The binder covered a mostly helical surface of a Clostridium RNA polymerase sigma subunit, where tyrosines and aliphatic side chains lay among charged and polar ones.

Target sequence: MRNNKYIEALLYNYNRNKVDIKNMKLDLEVLENDYQGVGAIVYEERTQATNAFTSSVENEIIRRDEKIIKLRNDIRLKEIEVQKIDNIVESLSDKEQQFIRLKYFEKNTHNQISEKIDISFDYINEYRLKTLNKISRFILE

Starting minibinder, 72 residues: DEERLLQFLQTDEGDELFDILINYGDPEDDNDDDSAEAAAIIRSYIDEFGFEDWDEFADAIISLVIEEYESQ

In silico complex, binder last:
């Protein structure tokens, strides 16, 4: 079923999402600092402004505000996605949590996992599917 | 080309590639004999779709799967 592929993709991408959030917050700081600088520019140029010049500056402020709002919303959506994964993982047993971390967050092969935790290589796929089915109840229901 | 890759991921062969990518990992890591055959398959698709390495290819596939599911 394609639902398990979606769940696996979300788990696989978990650490990248955390890095993306950090980088997006830095991008937001840059935009917010540029916004504060625009106010100083507008004040200085008003001594010589025409209607066309003033309108162009006002349009630039609006475009920057729209970028800031969009970036804030994008950050919140990614934070919510990460928090949902955190909540679901926390609801699992300690062994299930260790499996998810090894498999998807650390991206180990089944052979490497069987060396690190008490799950035989022949059982890993069955264990994976059982764990994914449990997770699907929390995401899809 | 990402559109070509997205269309491929909708096929049975694309589903199999996703399973290989998720379950067998980077082909340059040490693995069993099944992983060696999976590694050859992954390297062939990396070359076909014009990616530089496994990390770039895996990131693209994961992003496309998420975007496709969430667009429904």
């Amino acid at each position: 079923m394609r639902n398990n592929k979606y769940i696996e993709a979300l788990l696989y991408n978990y650490n990248r999402n955390k890095v993306d959030i950090k980088n997006m917050k830095l991008d937001l700081e840059v935009l917010e600092n540029d916004y504060q600088g625009v106010g100083a520019i507008v004040y200085e140029e008003r001594t010589q402004a025409t209607n066309a010049f003033t309108s162009s500056v006002e349009n630039e402020i609006i475009r920057r505000d729209e970028k800031i709002i969009k970036l804030r919303n994008d950050i919140r959506l990614k934070e919510i996605e990460v928090q949902k994964i955190d909540n679901i993982v926390e609801s699992l047993s300690d062994k299930e949590q260790q499996f998810i971390r090894l498999k998807y967050f650390e991206k180990n092969t089944h052979n490497q996992i069987s060396e690190k935790i008490d799950i035989s290589f022949d059982y890993i796929n069955e264990y994976r599917l059982k764990t994914l089915n449990k997770i699907s109840r929390f995401i899809l229901e | 080309d990402e559109e070509r890759l997205l269309q491929f991921l909708q096929t049975d062969e694309g589903d199999e590639l996703f399973d290989i990518l998720i379950n067998y990992g980077d082909p340059e890591d040490d693995n069993d004999d099944d992983s060696a055959e999976a590694a050859a398959i992954i390297r062939s698709y990396i070359d076909e779709f014009g990616f530089e390495d496994w990390d770039e290819f895996a990131d693209a596939i994961i992003s496309l799967v998420i975007e496709e599911y969430e667009s429904q």

All structures and effects on binding were computed, not measured.

## Mutant 1

In binder helix 4, Trp54, which lay against target Tyr12, became Phe, and Asp59, salt-bridged to target Arg16, became Tyr. When the pair was modeled, the complex was stabilized, and this mutant became the current lead.

Phe54 only grazed Tyr12, Tyr59 rested on Arg16, and binder Phe18 reached target Ala9. An aromatic ring against arginine may have outweighed the salt bridge, though neither substitution was tested alone.

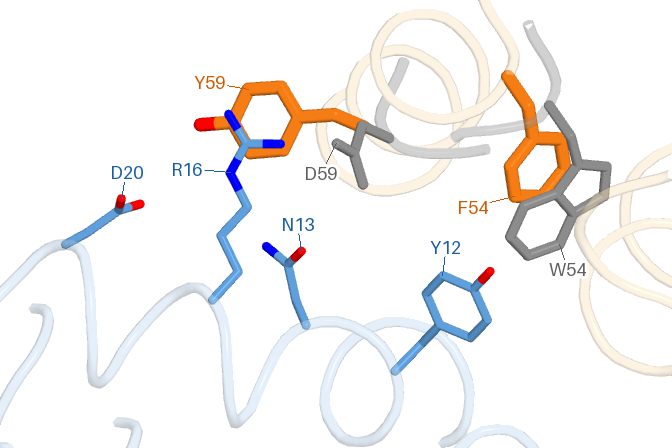
Trp54 to Phe and Asp59 to Tyr (old side chains gray, new orange), with target Tyr12, Asn13, Arg16 and Asp20 in blue. Throughout, dashed lines are the polar contacts of just the one model drawn; the text goes by what most predictions agree on, which may be fewer bonds.

## Mutant 2

The substitutions were Asp15 to Ala, Ala58 to Ile and Tyr69 to Trp. Asp15 in helix 2 had paired with target Lys5; in helix 4, Ala58 had grazed target Tyr12, and Tyr69 had hydrogen-bonded to target Asn3 while leaning on Tyr6. The prediction left the binder holding far less tightly.

Ile58 met Tyr12 and Trp69 touched Asn3 and Tyr6, but this packing apparently could not replace the lost salt bridge and hydrogen bond.

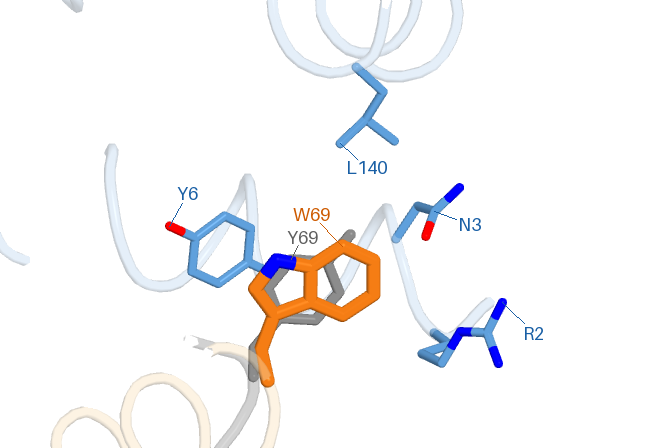
Tyr69 to Trp, beside target Asn3 and Tyr6.

## Mutant 3

Asp34 in helix 3, which brushed target Asn111, became Asn; Tyr59, on target Arg16, became Glu; and Ile66 in helix 4, on target Ala9 and Leu10, became Leu. The binder was now predicted to bind less readily.

Asn34 reached target Phe121, Glu59 salt-bridged Arg16, and Leu66 added target Tyr6, which lost its hydrogen bond to binder Glu70. Losing that bond or the ring at 59 may have been responsible.

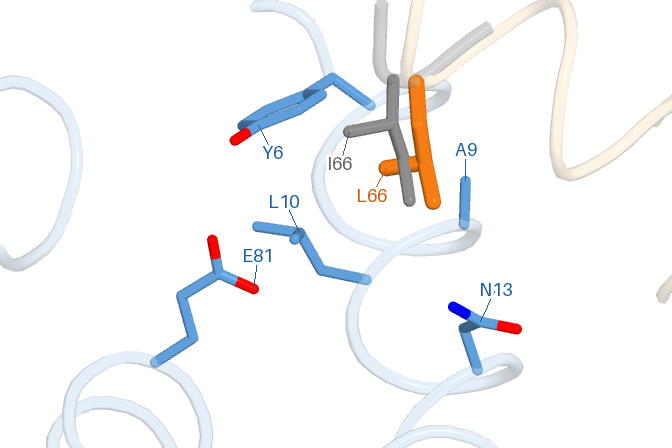
Ile66 to Leu, beside target Tyr6, Ala9 and Leu10.

## Mutant 4

Asp15, the partner of target Lys5, and Tyr69, on target Asn3 and Tyr6, both became Glu. Computed affinity diminished versus the current lead.

Glu69 stayed on Tyr6 and paired with target Arg2 but lacked the Asn3 bond, while Glu15 scarcely reached Lys5. The new salt bridge seemingly did not repay those losses.

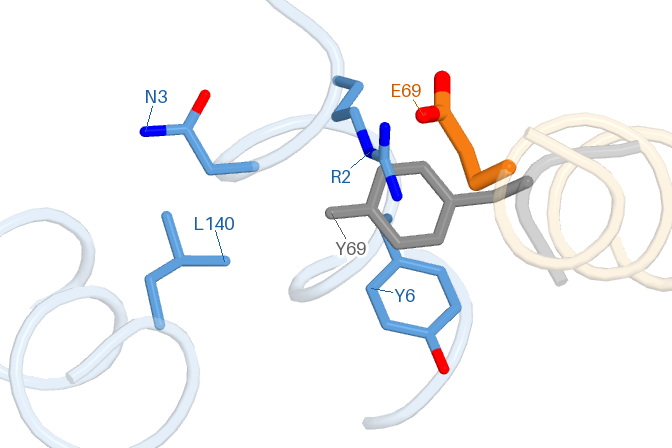
Tyr69 to Glu, near target Arg2, Asn3 and Tyr6.

## Mutant 5

Tyr59, against target Arg16, became Trp, and Glu70 in helix 4, hydrogen-bonded to target Tyr6, became Ile. This mutant was predicted to bind less strongly than the current lead.

Trp59 still lay on Arg16, but Ile70 hardly touched Tyr6. Losing that hold probably cost more than was gained by removing a negative charge near target Glu81.

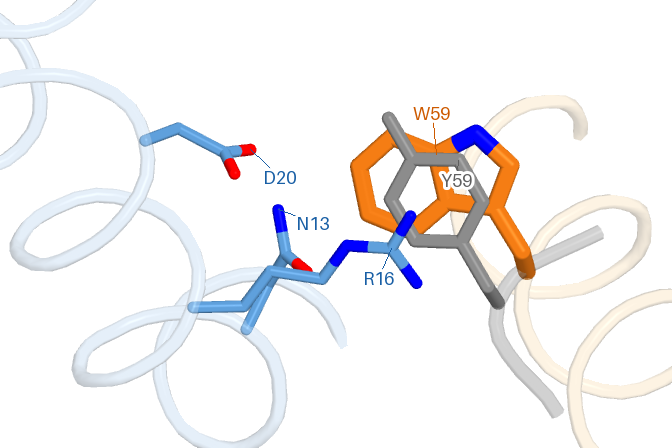
Tyr59 to Trp, near target Asn13, Arg16 and Asp20.

## Mutant 6

Tyr69 to Phe and Glu70 to Ser changed the hydrogen-bond partners of target Asn3 and Tyr6, and Gln72 to Thr changed a terminal residue without steady contact. In this binder, the substitutions reduced predicted binding.

Phe69 remained on Tyr6, Ser70 only brushed it, and both hydrogen bonds disappeared, suggesting that ring packing alone was insufficient here.

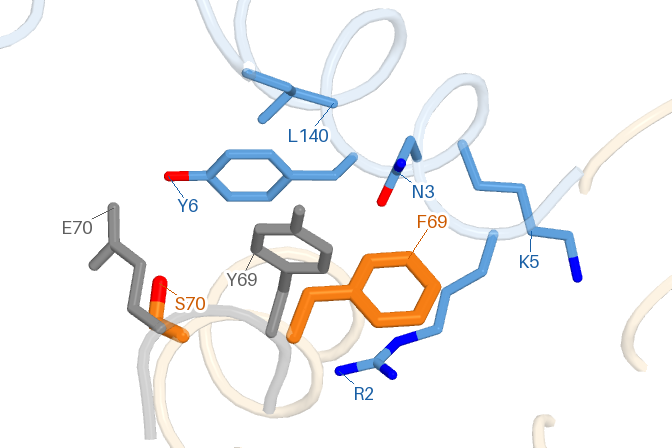
Tyr69 to Phe and Glu70 to Ser, beside target Asn3 and Tyr6.

## Mutant 7

Val65 in helix 4, against target Lys5 and Ala9, became Tyr, and Tyr69, on target Asn3 and Tyr6, became Lys. When these were modeled, the complex was destabilized.

Tyr65 kept only Lys5, and Lys69 only Tyr6. These losses appeared to outweigh gains elsewhere, including a salt bridge from binder Asp19 to Lys5.

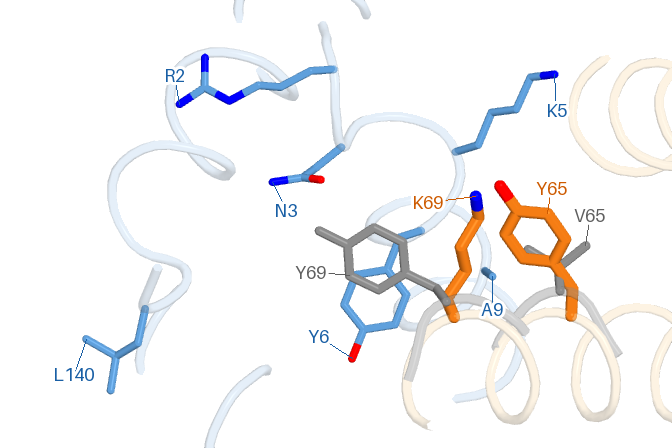
Val65 to Tyr and Tyr69 to Lys, near target Asn3, Lys5, Tyr6 and Ala9.

## Mutant 8

Val65 to Pro and Tyr69 to Asp altered the same contacts with target Asn3, Lys5, Tyr6 and Ala9. The binder was expected to hold far less tightly.

No reliable bound arrangement emerged, so contacts could not be assigned. Proline, lacking a backbone amide hydrogen, may have disrupted helix 4.

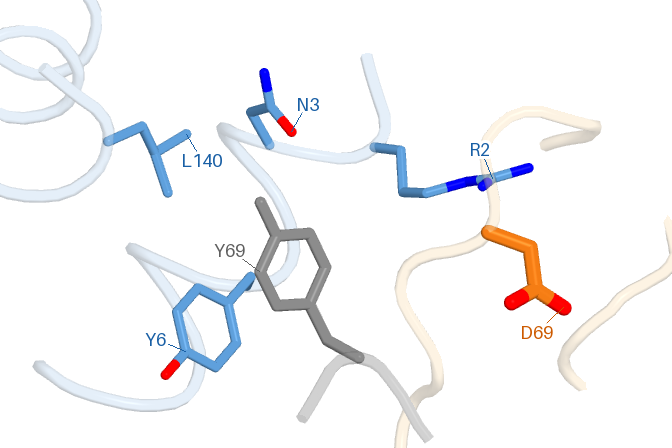
Tyr69 to Asp, laid onto the earlier design's pose, near target Asn3 and Tyr6.

## Mutant 9

Leu9 in helix 1, which made a backbone hydrogen bond with target Lys5, and Tyr69, bonded to target Asn3, both became Phe. The modeled binder now bound less readily.

Phe9 had no steady contact, and Phe69 lay against target Arg2 and Tyr6 without bonding to Asn3. Either missing hydrogen bond could have contributed.

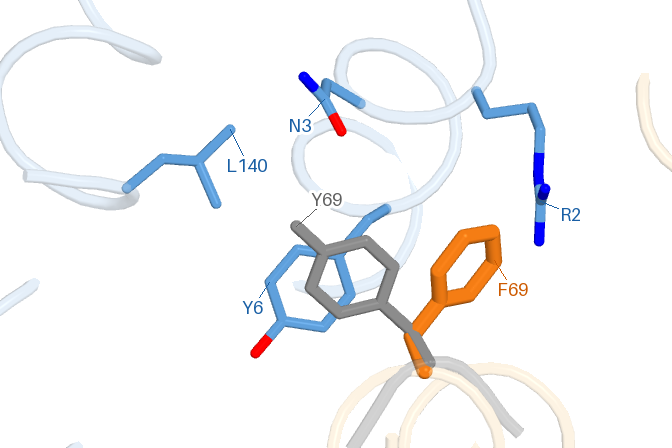
Tyr69 to Phe, beside target Arg2, Asn3 and Tyr6.

## Mutant 10

Asn23 in helix 2, hydrogen-bonded to target Lys103, became Gly; Phe54, grazing target Tyr12, became Tyr; and Ile62 in helix 4, against target Ala9, Tyr12 and Asn13, became Leu. Predicted affinity fell far below the current lead's.

Tyr54 and Leu62 kept those contacts, and binder Tyr59 gained hydrogen bonds, but Gly23 lost Lys103 and binder Phe18 left target Glu8 and Ala9. Flexible glycine may have loosened helix 2.

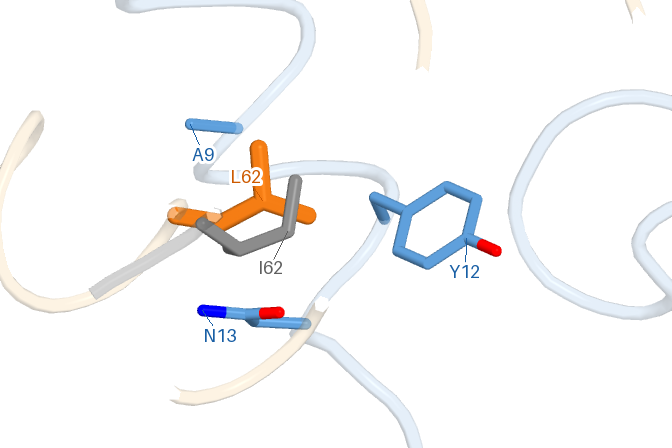
Ile62 to Leu, beside target Ala9, Tyr12 and Asn13.

## Mutant 11

Phe18, Val65 and Tyr69 all became Trp. Phe18 in helix 2 had covered target Lys5, Glu8 and Ala9; Val65 had touched Lys5 and Ala9, and Tyr69 target Asn3 and Tyr6. This mutant was computed to bind far less strongly than the current lead.

The indoles found new interactions, including a hydrogen bond from Trp18 to Glu8, but none touched Ala9, and the bonds to target Asn3 and Lys103 vanished. Their combined bulk probably shifted the binder.

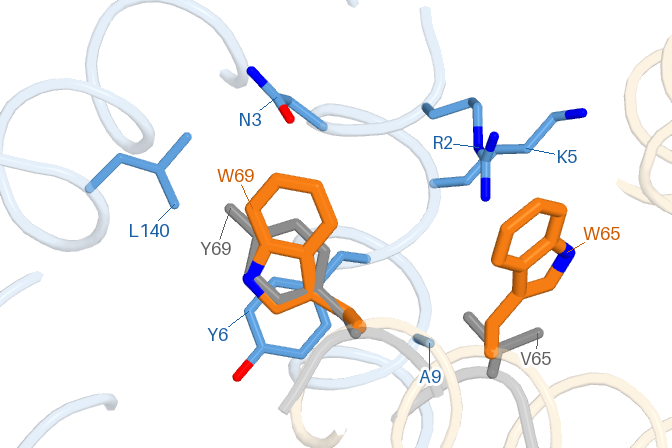
Val65 to Trp and Tyr69 to Trp, near target Arg2, Lys5, Tyr6 and Leu140.

## Mutant 12

Leu9, backbone-bonded to target Lys5, became Trp, and Leu21 in helix 2, skimming target Tyr12, became Phe. Together they sharply reduced predicted binding.

Phe21 settled against Tyr12, but Trp9 only brushed Lys5, and hydrogen bonds to target Asn3 and Lys103 were lost. Larger rings may again have disturbed the overall fit.

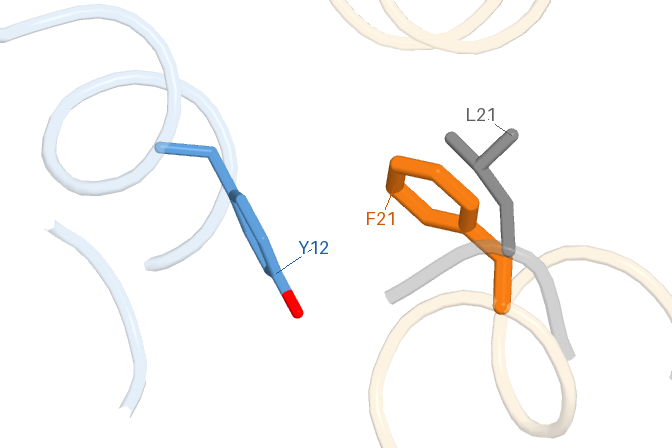
Leu21 to Phe, beside target Tyr12.

## Mutant 13

Phe18, on target Lys5, Glu8 and Ala9, became Thr; Leu21, near target Tyr12, became Pro; and Glu70, bonded to target Tyr6, became Trp. The modeled complex was greatly destabilized.

The binder could not be placed with confidence. Proline within helix 2 and removal of the Phe18 ring were plausible causes.

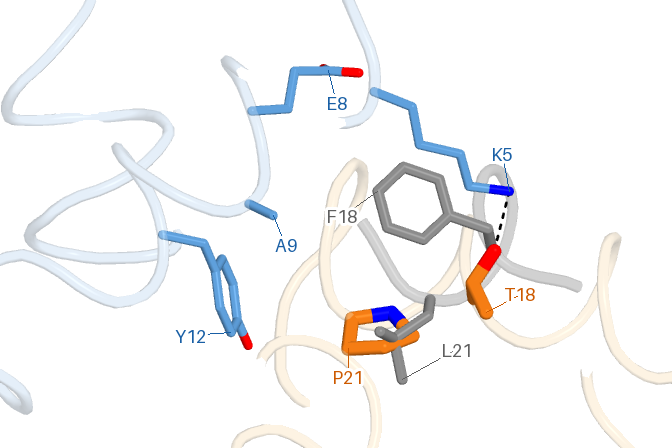
Phe18 to Thr and Leu21 to Pro, with target Lys5, Glu8, Ala9 and Tyr12.

## Mutant 14

The substitutions were Ser35 to Ala in helix 3, and Ile62 to Met and Ser63 to Glu in helix 4. Only Ile62 had made steady contact, with target Ala9, Tyr12 and Asn13. The prediction left the binder holding more tightly, and all three were carried into the current lead.

Met62 kept the same partners, Ala35 had none, and Glu63 hydrogen-bonded to Asn13 despite nearby target Glu81. Binder Ala58 and Tyr59 closed onto Tyr12 and Asn13, respectively. The added bond or methionine's adaptable shape may have helped, but their effects were not separated.

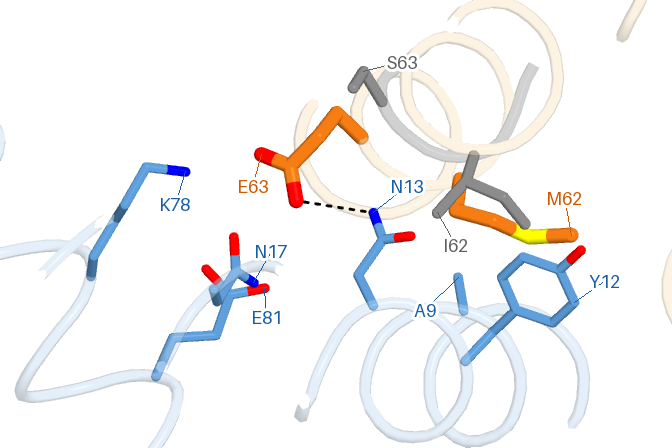
Ile62 to Met and Ser63 to Glu, near target Ala9, Tyr12, Asn13 and Glu81.

## Mutant 15

Asn23, bonded to target Lys103, became Asp. Asp29 to Glu in a loop and Ala39 to Arg in helix 3 changed residues without steady contacts. The binder was predicted to bind about as before, and the current lead stood.

Asp23 salt-bridged Lys103, apparently an even trade for the hydrogen bond, while the other two remained unengaged.

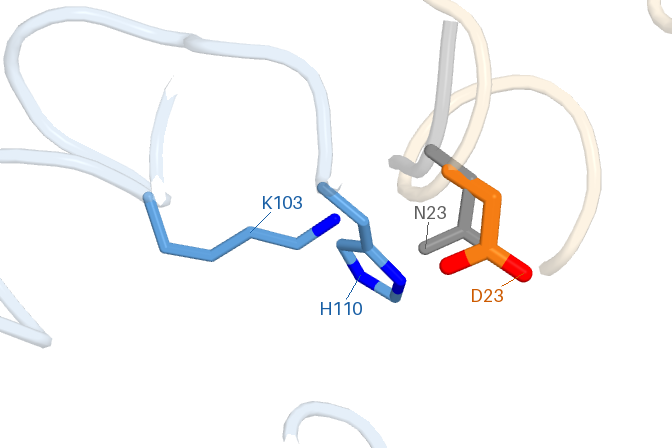
Asn23 to Asp, near target Lys103 and His110.

## Mutant 16

Asp29 to Glu was combined with Glu68 to Trp in helix 4; neither old residue had steadily touched the target. Predicted affinity was roughly retained, and neither substitution was kept.

Glu29 stayed unengaged, while Trp68 lay against target Met1, a chain end perhaps too mobile to offer much.

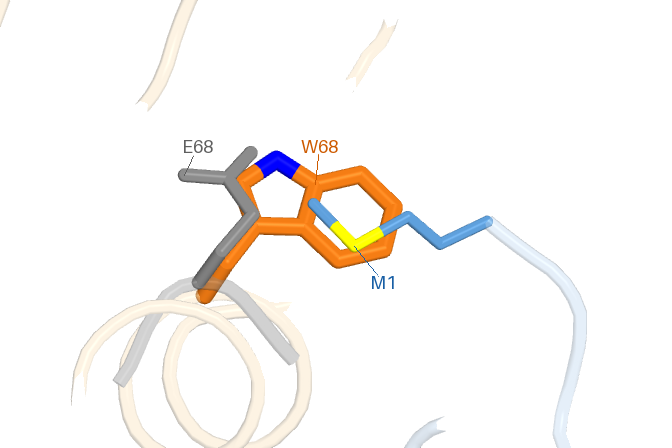
Glu68 to Trp, beside target Met1.

## Final design

Mutant 14 was the best design, with predicted binding far better than the start and a confidently modeled interface. It carried Ser35 to Ala, Trp54 to Phe, Asp59 to Tyr, Ile62 to Met and Ser63 to Glu.

Final sequence: DEERLLQFLQTDEGDELFDILINYGDPEDDNDDDAAEAAAIIRSYIDEFGFEDFDEFAYAIMELVIEEYESQ

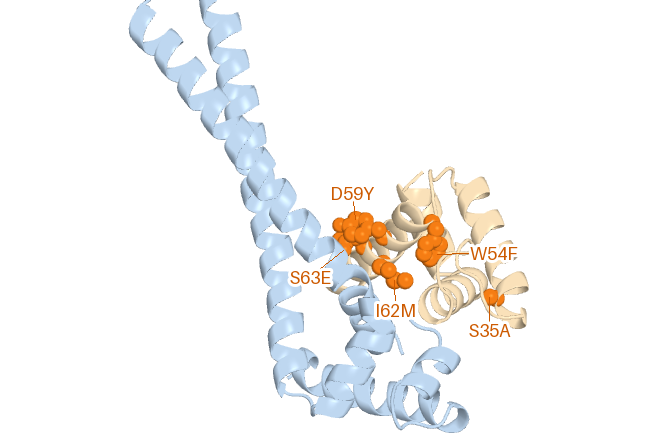
The final complex, target pale blue and binder pale orange, with side chains that differ from the start as orange spheres.

The predictions favored a helix 4 with moderately sized nonpolar residues, Met62, Val65 and Ile66, around target Ala9. Flanking them were side chains able to hydrogen-bond: Tyr59 lying on target Arg16 and bonding to Asn17, Glu63 reaching target Asn13, and Tyr69 and Glu70 holding target Asn3 and Tyr6. Binder Glu56 supplied a salt bridge to Arg16.

On helix 2, they favored Asp15 opposite target Lys5, Phe18 against target Lys5 and Glu8, Ile22 against target Tyr12 and Tyr104, and Asn or Asp at 23 for target Lys103. Although substitutions always came in groups, the predictions argued against proline in these helices, against crowding the interface with several larger rings, and against giving up the hydrogen bonds of Tyr69 and Glu70.